The starting design was an antibody Fv for which no reliable placement was found on its target, an acyl carrier protein from Micrococcales. All structures and binding outcomes described here were computed, and none was measured in an assay.

Target sequence: MSVDTLSTTIRTALAEAGRLKADAREIPADADLYAAGLTSHATVNVVLELEDALDIEIPDELLVKSTFVSVGALHDALEPLVEQ

Starting design: VH: EVQLVESGGGLVQPGGSLRLSCAASGFTFSDDSMNWVRQAPGKGLEWVGEIMDPINNYTTHYAESVKGRFTISRDDSKNSLYLQMNSLKTEDTAVYYCARVVILSGDGREEELRENPWGQGTTVTVSS VL: DIVMTQTPLSLSVTPGQPASISCKSSQSFGRRVRQRQLNWVLQKPGQSPQRLIYELSKRASGVPDRFSGSGSGTDFTLKISRVEAEDVGVYYCMQSIDPLTFGQGTKLEIK

This is the structural model for those sequences.
Amino acid sequence: MSVDTLSTTIRTALAEAGRLKADAREIPADADLYAAGLTSHATVNVVLELEDALDIEIPDELLVKSTFVSVGALHDALEPLVEQ
Amino acid sequence: EVQLVESGGGLVQPGGSLRLSCAASGFTFSDDSMNWVRQAPGKGLEWVGEIMDPINNYTTHYAESVKGRFTISRDDSKNSLYLQMNSLKTEDTAVYYCARVVILSGDGREEELRENPWGQGTTVTVSS
Amino acid sequence: DIVMTQTPLSLSVTPGQPASISCKSSQSFGRRVRQRQLNWVLQKPGQSPQRLIYELSKRASGVPDRFSGSGSGTDFTLKISRVEAEDVGVYYCMQSIDPLTFGQGTKLEIK
């Protein structure tokens, strides 16, 4: 079905809810999402999209600004949660 | 220490104008949406409007009761929030508070988020 | 707009006894990240509002551990395990999802 499904899911959530200046599907994995336009309010909506898509609840200790600094950071934080 | 200090209130006649200020300190002002909240004598708390952070282009939203008469602005270089009130009515009589919205903490922001974000308010009285 | 409805609107409590204040929203908050936009504010007589609970259940600085917040969906609760005289005032629930809205307030008095 899909290879890279977590990365694709993250980029889709950012495209749908992140309100970024750049295309979330094309942004480099290490690019600063806040500099690209991610706000704290949009981050809440991105979390909602991610939790729905992955069928998880993101723990409180990960709901911090540093988790959402880049696609790569978000991938690293979420990967342990989706491996069951 | 998080502090919000409102000023500029006073007595004004119906149809008059006032400009309120809110000086902020102790947090990263530019990261947050800022709000005005008021409390009429003997009444509960009522939202007046908001101005978003610079990444959201300082977008503003207003309660219907003040739309078209009130304008919110901010100056992030001075950590200041403003409320321009025009065409004032007697029902605008209230204590006015500025308030920030807490969405997510960042690394190192937890201490400022635990502090009280409310100031003492500034009183606006609109009467003949 | 999300309407917040508090019950009771007035509460008279004997010192040392527990108290509970309910706040119900017109829309489900759904997941925990939105539930964390639920706050409680206390306004003591003659004072400005002060933060009591933020992010659903976290106590603000200086708030004793006898205060606790909880809830999910549309139903949120502030509990005081043992009411003290200093707790008198009006308690508001507040949501910060969009736009910022408040419950009507619950006046707590000592019996």
């Amino acid at each position: 079905m899909s290879v890279d499904t977590l990365s694709t899911t993250i980029r889709t959530a950012l495209a749908e809810a992140g309100r970024l200046k750049a295309d979330a599907r094309e942004i480099p994995a290490d690019a600063d999402l806040y500099a690209a336009g991610l706000t704290s309010h949009a981050t809440v909506n991105v979390v909602l999209e991610l939790e729905d898509a992955l069928d998880i609840e993101i723990p409180d200790e990960l709901l911090v600004k540093s988790t959402f600094v880049s696609v790569g950071a978000l991938h690293d934080a979420l990967e342990p949660l989706v491996e069951q | 220490e998080v502090q919000l200090v409102e000023s500029g209130g006073g007595l004004v006649q119906p149809g008059g104008s006032l400009r309120l200020s809110c000086a902020a300190s102790g947090f990263t002002f530019s990261d947050d949406s800022m709000n005005w909240v008021r409390q009429a004598p003997g009444k509960g708390l009522e939202w007046v409007g908001e101005i978003m952070d610079p990444i959201n282009n300082y977008t503003t939203h207003y309660a219907e009761s003040v739309k078209g008469r009130f304008t919110i602005s901010r100056d992030d270089s001075k950590n200041s929030l403003y409320l321009q009130m025009n065409s004032l009515k007697t029902e605008d009589t209230a204590v006015y508070y500025c308030a920030r919205v807490v969405i997510l903490s960042g690394d190192g922001r937890e201490e400022e988020l635990r502090e009280n974000p409310w100031g003492q308010g500034t009183t606006v009285t609109v009467s003949s | 707009d999300i309407v917040m409805t508090q019950t009771p609107l007035s509460l008279s409590v004997t010192p040392g006894q527990p108290a509970s204040i309910s706040c119900k929203s017109s829309q489900s908050f759904g997941r925990r990240v939105r539930q964390r936009q639920l706050n409680w504010v206390l306004q003591k007589p003659g004072q400005s509002p002060q933060r009591l609970i933020y992010e659903l259940s976290k106590r603000a600085s200086g708030v004793p551990d006898r205060f606790s917040g909880s809830g999910s969906g549309t139903d949120f609760t502030l509990k005081i395990s043992r009411v003290e005289a200093e707790d008198v005032g009006v308690y508001y629930c507040m949501q910060s999802i969009d736009p910022l809205t408040f419950g009507q307030g619950t006046k707590l008095e000592i019996k």

Residues are numbered sequentially along each chain, with VH and VL marking those of the antibody.

## Design 1: VH 104 and 107

Aspartate in place of VH Leu104, with serine in place of VH Asp107, was predicted to be deleterious. CDR-H3 lost a hydrophobic side chain, but neither design was placed reliably enough for contacts to explain the result.

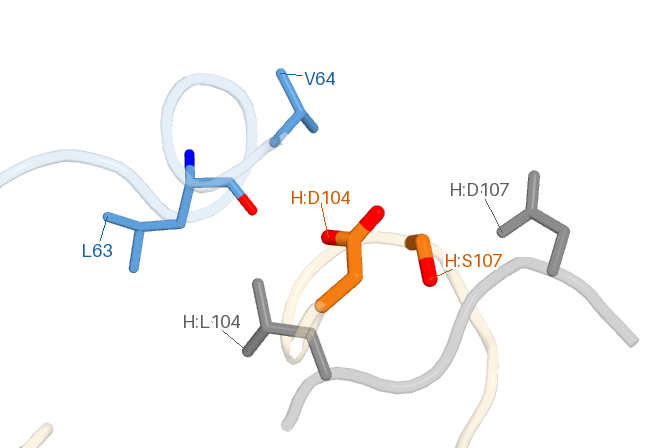
VH Leu104 to aspartate and Asp107 to serine near target Leu63 and Val64, with the old binder overlaid on the new pose (old side chains gray, new orange, target blue). Each close-up shows one of several predicted models, with close polar atoms joined by dashes; the discussion ignores those that don't recur across predictions.

## Design 2: VH 103

Valine in place of VH Ile103 was predicted to be neutral. This CDR-H3 side chain lost one carbon while remaining branched and hydrophobic, and the placement stayed uncertain.

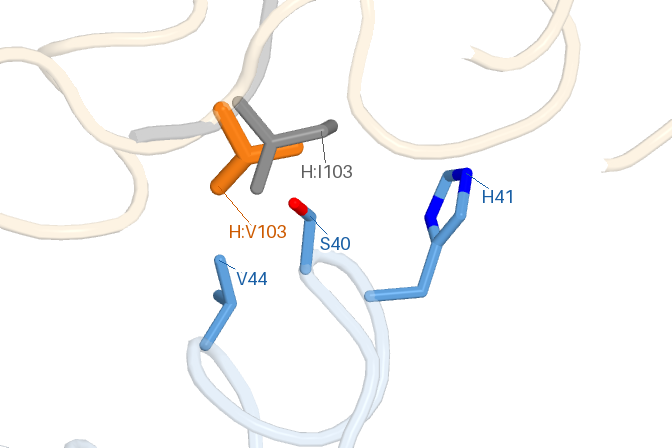
VH Ile103 to valine, with target Ser40, His41 and Val44.

## Design 3: VL 31 and 32

The prediction was deleterious for asparagine in place of VL Arg31 and tyrosine in place of VL Arg32. Removing two positive charges from CDR-L1 may have suited the acidic target poorly, though no dependable pose showed this.

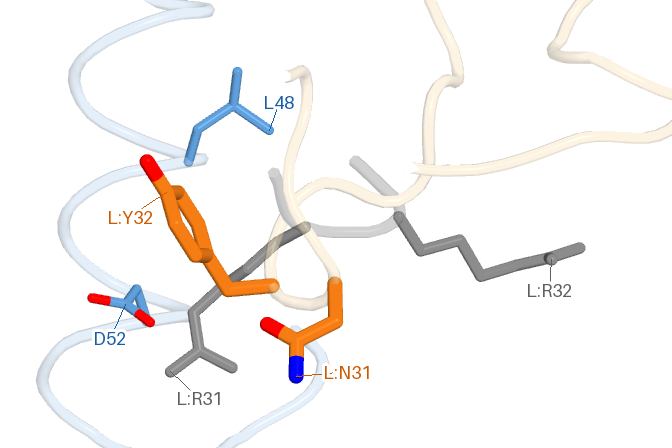
VL Arg31 to asparagine and Arg32 to tyrosine near target Leu48 and Asp52, with the old binder overlaid on the new pose.

## Design 4: VH 104 and VL 33

Aspartate in place of VH Leu104, now with leucine in place of VL Val33, was predicted to be deleterious. Again there were no trustworthy contacts to interpret, and the starting design remained the current lead.

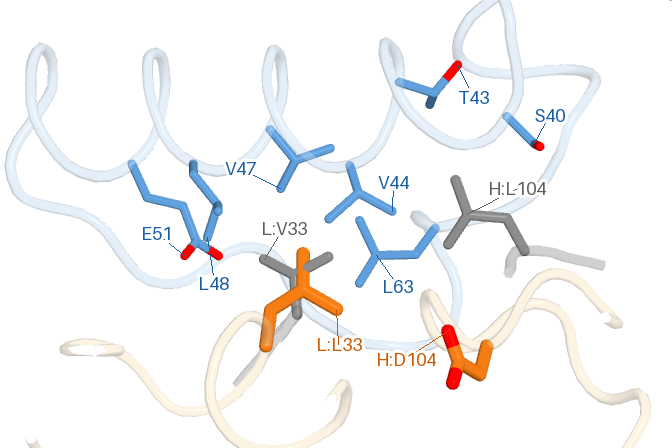
VH Leu104 to aspartate and VL Val33 to leucine, with target Thr43, Val44, Val47 and Leu63.

## Design 5: VH 56 and 57

Aspartate in place of VH Asn56 and histidine in place of VH Asn57 were together predicted to be strongly beneficial, and this design became the current lead. A well-defined pose emerged. In CDR-H2, Asp56 hydrogen-bonded to the side chain and backbone of target Ser40 and formed a salt bridge with target Lys65. VH His57 lay against target Tyr34 and Ala35, hydrogen-bonding to the latter's backbone. A carboxylate can both accept hydrogen bonds and pair with lysine, while a ring offers a broad contact surface, so either substitution may have helped.

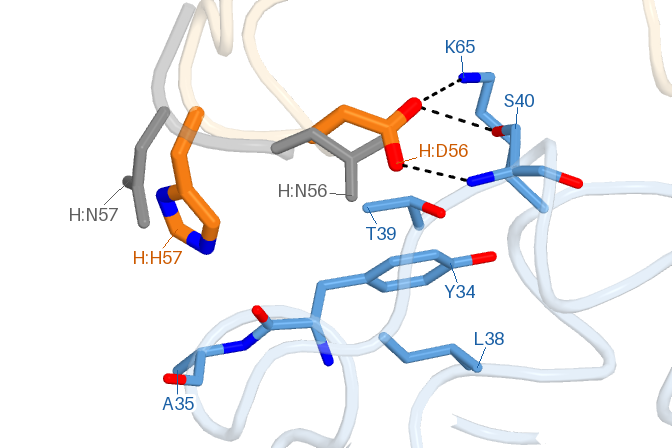
VH Asn56 to aspartate and Asn57 to histidine near target Tyr34, Ala35, Ser40 and Lys65, with the old binder overlaid on the new pose.

## Design 6: VL 31 and 37

Glutamine in place of VL Arg31, with tryptophan in place of VL Gln37, was predicted to be strongly deleterious. The arginine had reached target Leu48, Glu51 and Asp52, forming a salt bridge with Asp52 and a hydrogen bond to the Ile56 backbone. The shorter, uncharged glutamine kept only Leu48. Tryptophan made fuller contact with target Val44, apparently too little to compensate, and VH Glu50 lost its hydrogen bond to target His41.

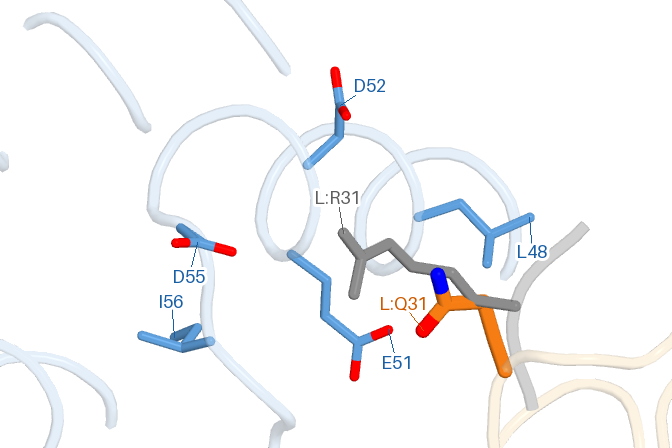
VL Arg31 to glutamine, with target Leu48, Glu51, Asp52 and Ile56.

## Design 7: VH 103 and VL 36

A design with proline in place of VH Ile103 and leucine in place of VL Arg36 was predicted to be deleterious. Proline retained contact with target Ser40 and His41, but leucine could not reproduce the arginine's salt bridge to target Asp60. The pose shifted, creating some contacts while breaking the salt bridge between VH Asp53 and target Lys65. The losses probably outweighed the gains.

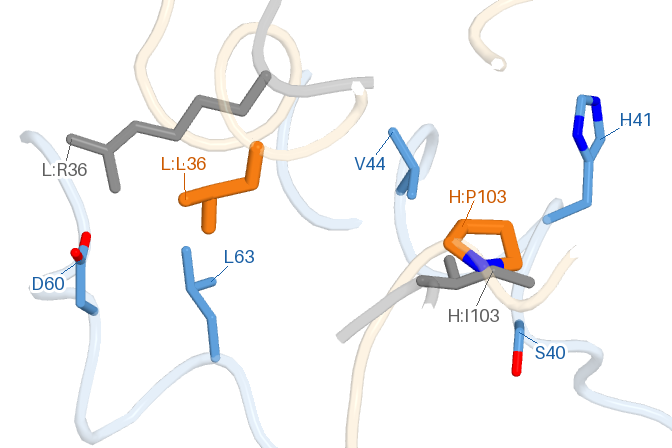
VH Ile103 to proline and VL Arg36 to leucine, with target Ser40, His41, Asp60 and Leu63.

## Design 8: VH 106 and VL 34

Lysine in place of VH Gly106 and leucine in place of VL Arg34 were predicted to be beneficial, and both entered the current lead. Glycine's backbone hydrogen bond to target Leu63 disappeared, and lysine only grazed target Lys65. Leucine kept the arginine's contact with target Leu48 but not those with Val44 and Asn45.

The benefit may have arisen nearby: VH Ser105 gained a backbone hydrogen bond with target Lys65, VH Asp107 a hydrogen bond to target Ser66, and VL Arg31 a salt bridge with target Glu51. Meanwhile, VH Asp56 lost its salt bridge.

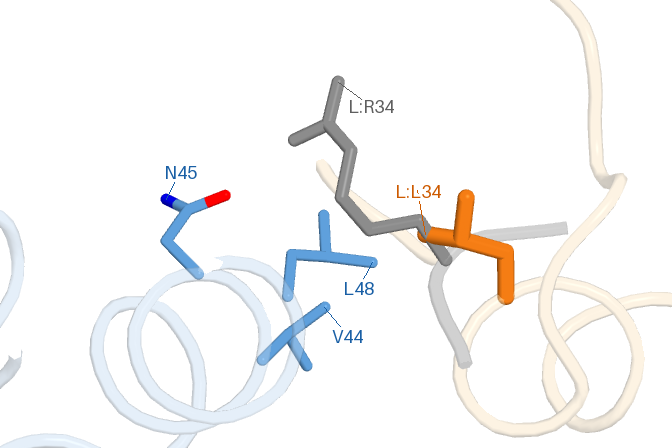
VL Arg34 to leucine, with target Val44, Asn45 and Leu48.

## Design 9: VL 98 and 100

In CDR-L3, leucine in place of VL Asp98 and tyrosine in place of VL Leu100 were predicted to be beneficial and were carried forward. Position 98 touched target His41 before and after. Position 100 had made no persistent contact, whereas tyrosine rested against His41 and hydrogen-bonded to it. Its longer reach and hydroxyl offered a plausible explanation, although it was not tested alone. VH Asp56 also regained its salt bridge with target Lys65.

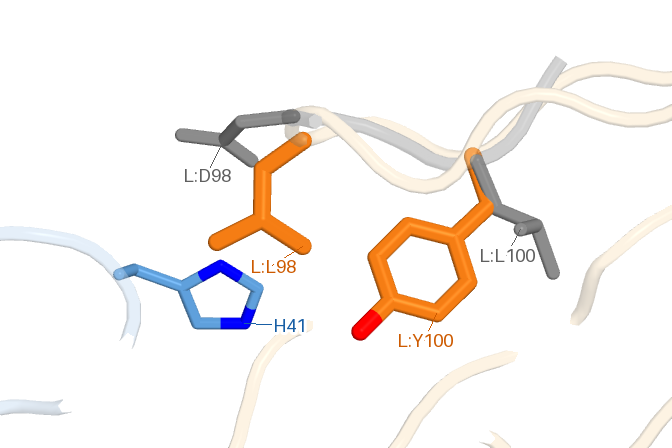
VL Asp98 to leucine and Leu100 to tyrosine, with target His41.

## Design 10: VH 104 and VL 31

For aspartate in place of VH Leu104 and histidine in place of VL Arg31, the prediction was strongly deleterious. The leucine had nestled among target Ser40, Thr43, Leu63, Val64, Lys65 and Phe68. Aspartate held no lasting contact there, probably because burying a charge in such a largely nonpolar site is costly. Histidine still touched target Leu48, but exchanged salt bridges with Glu51 and Asp52 for a hydrogen bond to Glu51.

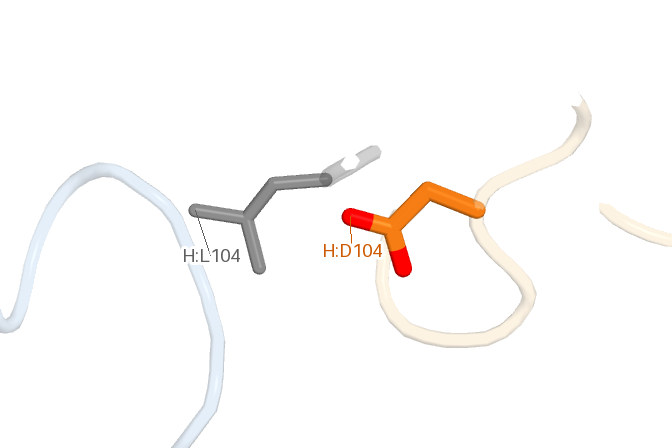
VH Leu104 to aspartate, with the old binder overlaid on the new pose and no target residue near enough to draw.

## Design 11: VH 52 and VL 31

Asparagine in place of VH Met52, combined with tryptophan in place of VL Arg31, was predicted to be deleterious. Methionine had rested against target His41, which the shorter asparagine scarcely reached. Tryptophan covered target Leu48, Glu51 and Asp52 but formed no salt bridges, suggesting that bulk was a poor replacement for charge, although either substitution could have been responsible.

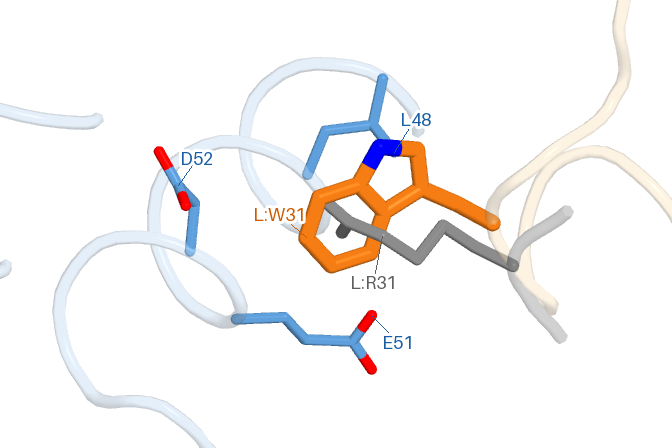
VL Arg31 to tryptophan, with target Leu48, Glu51 and Asp52.

## Design 12: VH 106

Tryptophan in place of VH Lys106 was predicted to be neutral and was not kept. Where lysine had brushed target Val64 and Lys65, the large ring lay against Lys65, Ser66 and Val69. Losses elsewhere may have offset this: VH Ile55 lost its contact and VH Asp56 its salt bridge with target Lys65, and VH Leu104 parted from target Phe68.

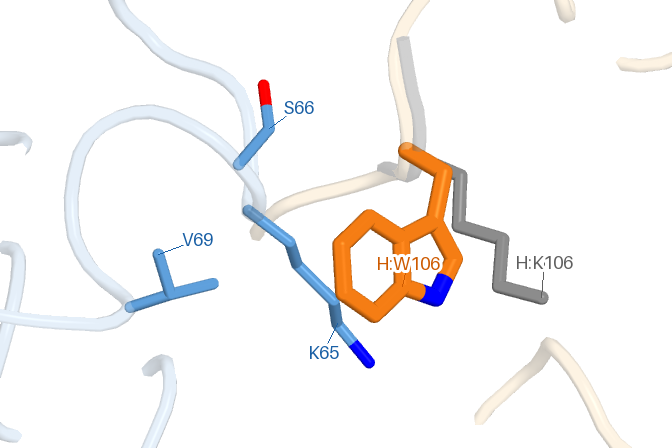
VH Lys106 to tryptophan, with target Lys65, Ser66 and Val69.

## Design 13: VH 107

The predicted effect of glutamine in place of VH Asp107 was neutral, leaving the current lead unchanged. Both side chains leaned on target Val64, which suggested that this position did not require a negative charge.

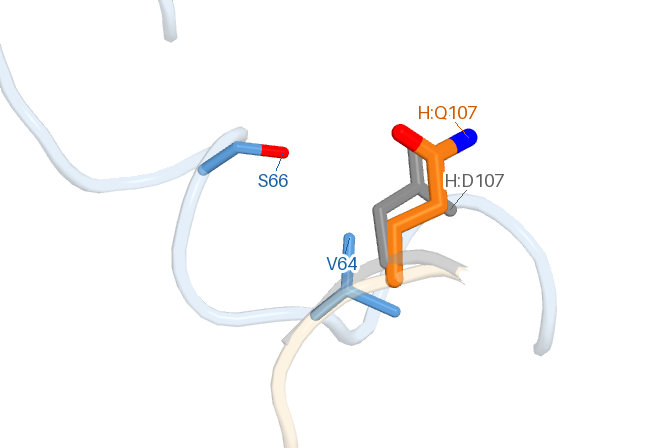
VH Asp107 to glutamine, with target Val64 and Ser66.

## Design 14: VL 30

Glutamate in place of VL Gly30 was predicted to be beneficial and joined the current lead. Neither residue consistently touched the target, so contacts did not explain the gain. Replacing a flexible glycine might have steadied CDR-L1 beside VL Arg31.

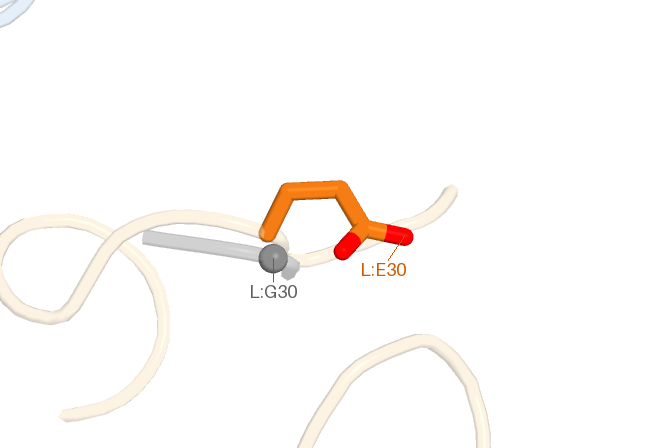
VL Gly30 to glutamate, with no target residue near enough to draw.

## Design 15: VH 104 and VL 32

Asparagine in place of VH Leu104 and tyrosine in place of VL Arg32 were predicted to be strongly deleterious and were discarded. The antibody could no longer be placed reliably. Leucine had occupied the site around target Leu63, Val64 and Phe68, while arginine had touched target Glu57 and formed a salt bridge with Asp60. The pair probably removed a hydrophobic anchor and an electrostatic one at once.

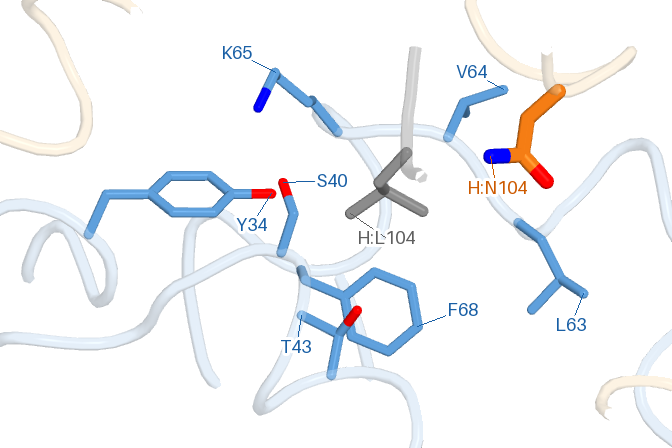
VH Leu104 to asparagine near target Thr43, Leu63, Val64 and Phe68, with the variant overlaid on the earlier pose.

## What the target favored

The best design overall was design 14, with predicted binding far better than at the start. It carried VH Asp56, His57 and Lys106, and VL Glu30, Leu34, Leu98 and Tyr100.

Final design: VH: EVQLVESGGGLVQPGGSLRLSCAASGFTFSDDSMNWVRQAPGKGLEWVGEIMDPIDHYTTHYAESVKGRFTISRDDSKNSLYLQMNSLKTEDTAVYYCARVVILSKDGREEELRENPWGQGTTVTVSS VL: DIVMTQTPLSLSVTPGQPASISCKSSQSFERRVLQRQLNWVLQKPGQSPQRLIYELSKRASGVPDRFSGSGSGTDFTLKISRVEAEDVGVYYCMQSILPYTFGQGTKLEIK

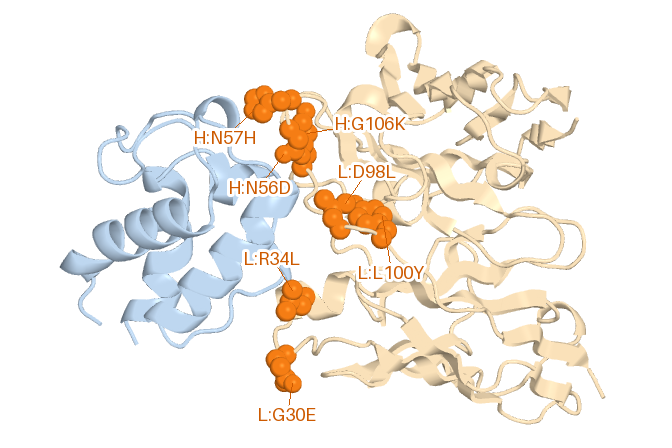
The final complex, with the target pale blue, the binder pale orange and side chains differing from the start as orange spheres.

The predictions favored hydrophobic contacts flanked by matched charges. VH Leu104 sat among target Thr43, Leu63, Val64 and Phe68, while VL Val33 and Leu34 covered the helix around target Leu48. VL Arg31 paired with target Glu51 and Asp52, and VL Arg32 and Arg36 with target Asp60. Conversely, target Lys65 was met by acidic VH Asp53 and Asp56.

Hydrogen-bonding groups completed the favored interface: VH Asp56 at target Ser40, VH His57 at the backbone of target Tyr34, and VH Glu50 at target His41. That histidine was also surrounded by nonpolar or aromatic side chains at VH 52 and 103 and VL 98 and 100.

VH 106 and 107 tolerated change, but added bulk brought no predicted gain once lysine occupied 106. The substitutions to avoid were polar residues at VH 104 and replacements of the arginines at VL 31, 32 and 36. Every design containing one was predicted to be deleterious, although each was tested only alongside another substitution.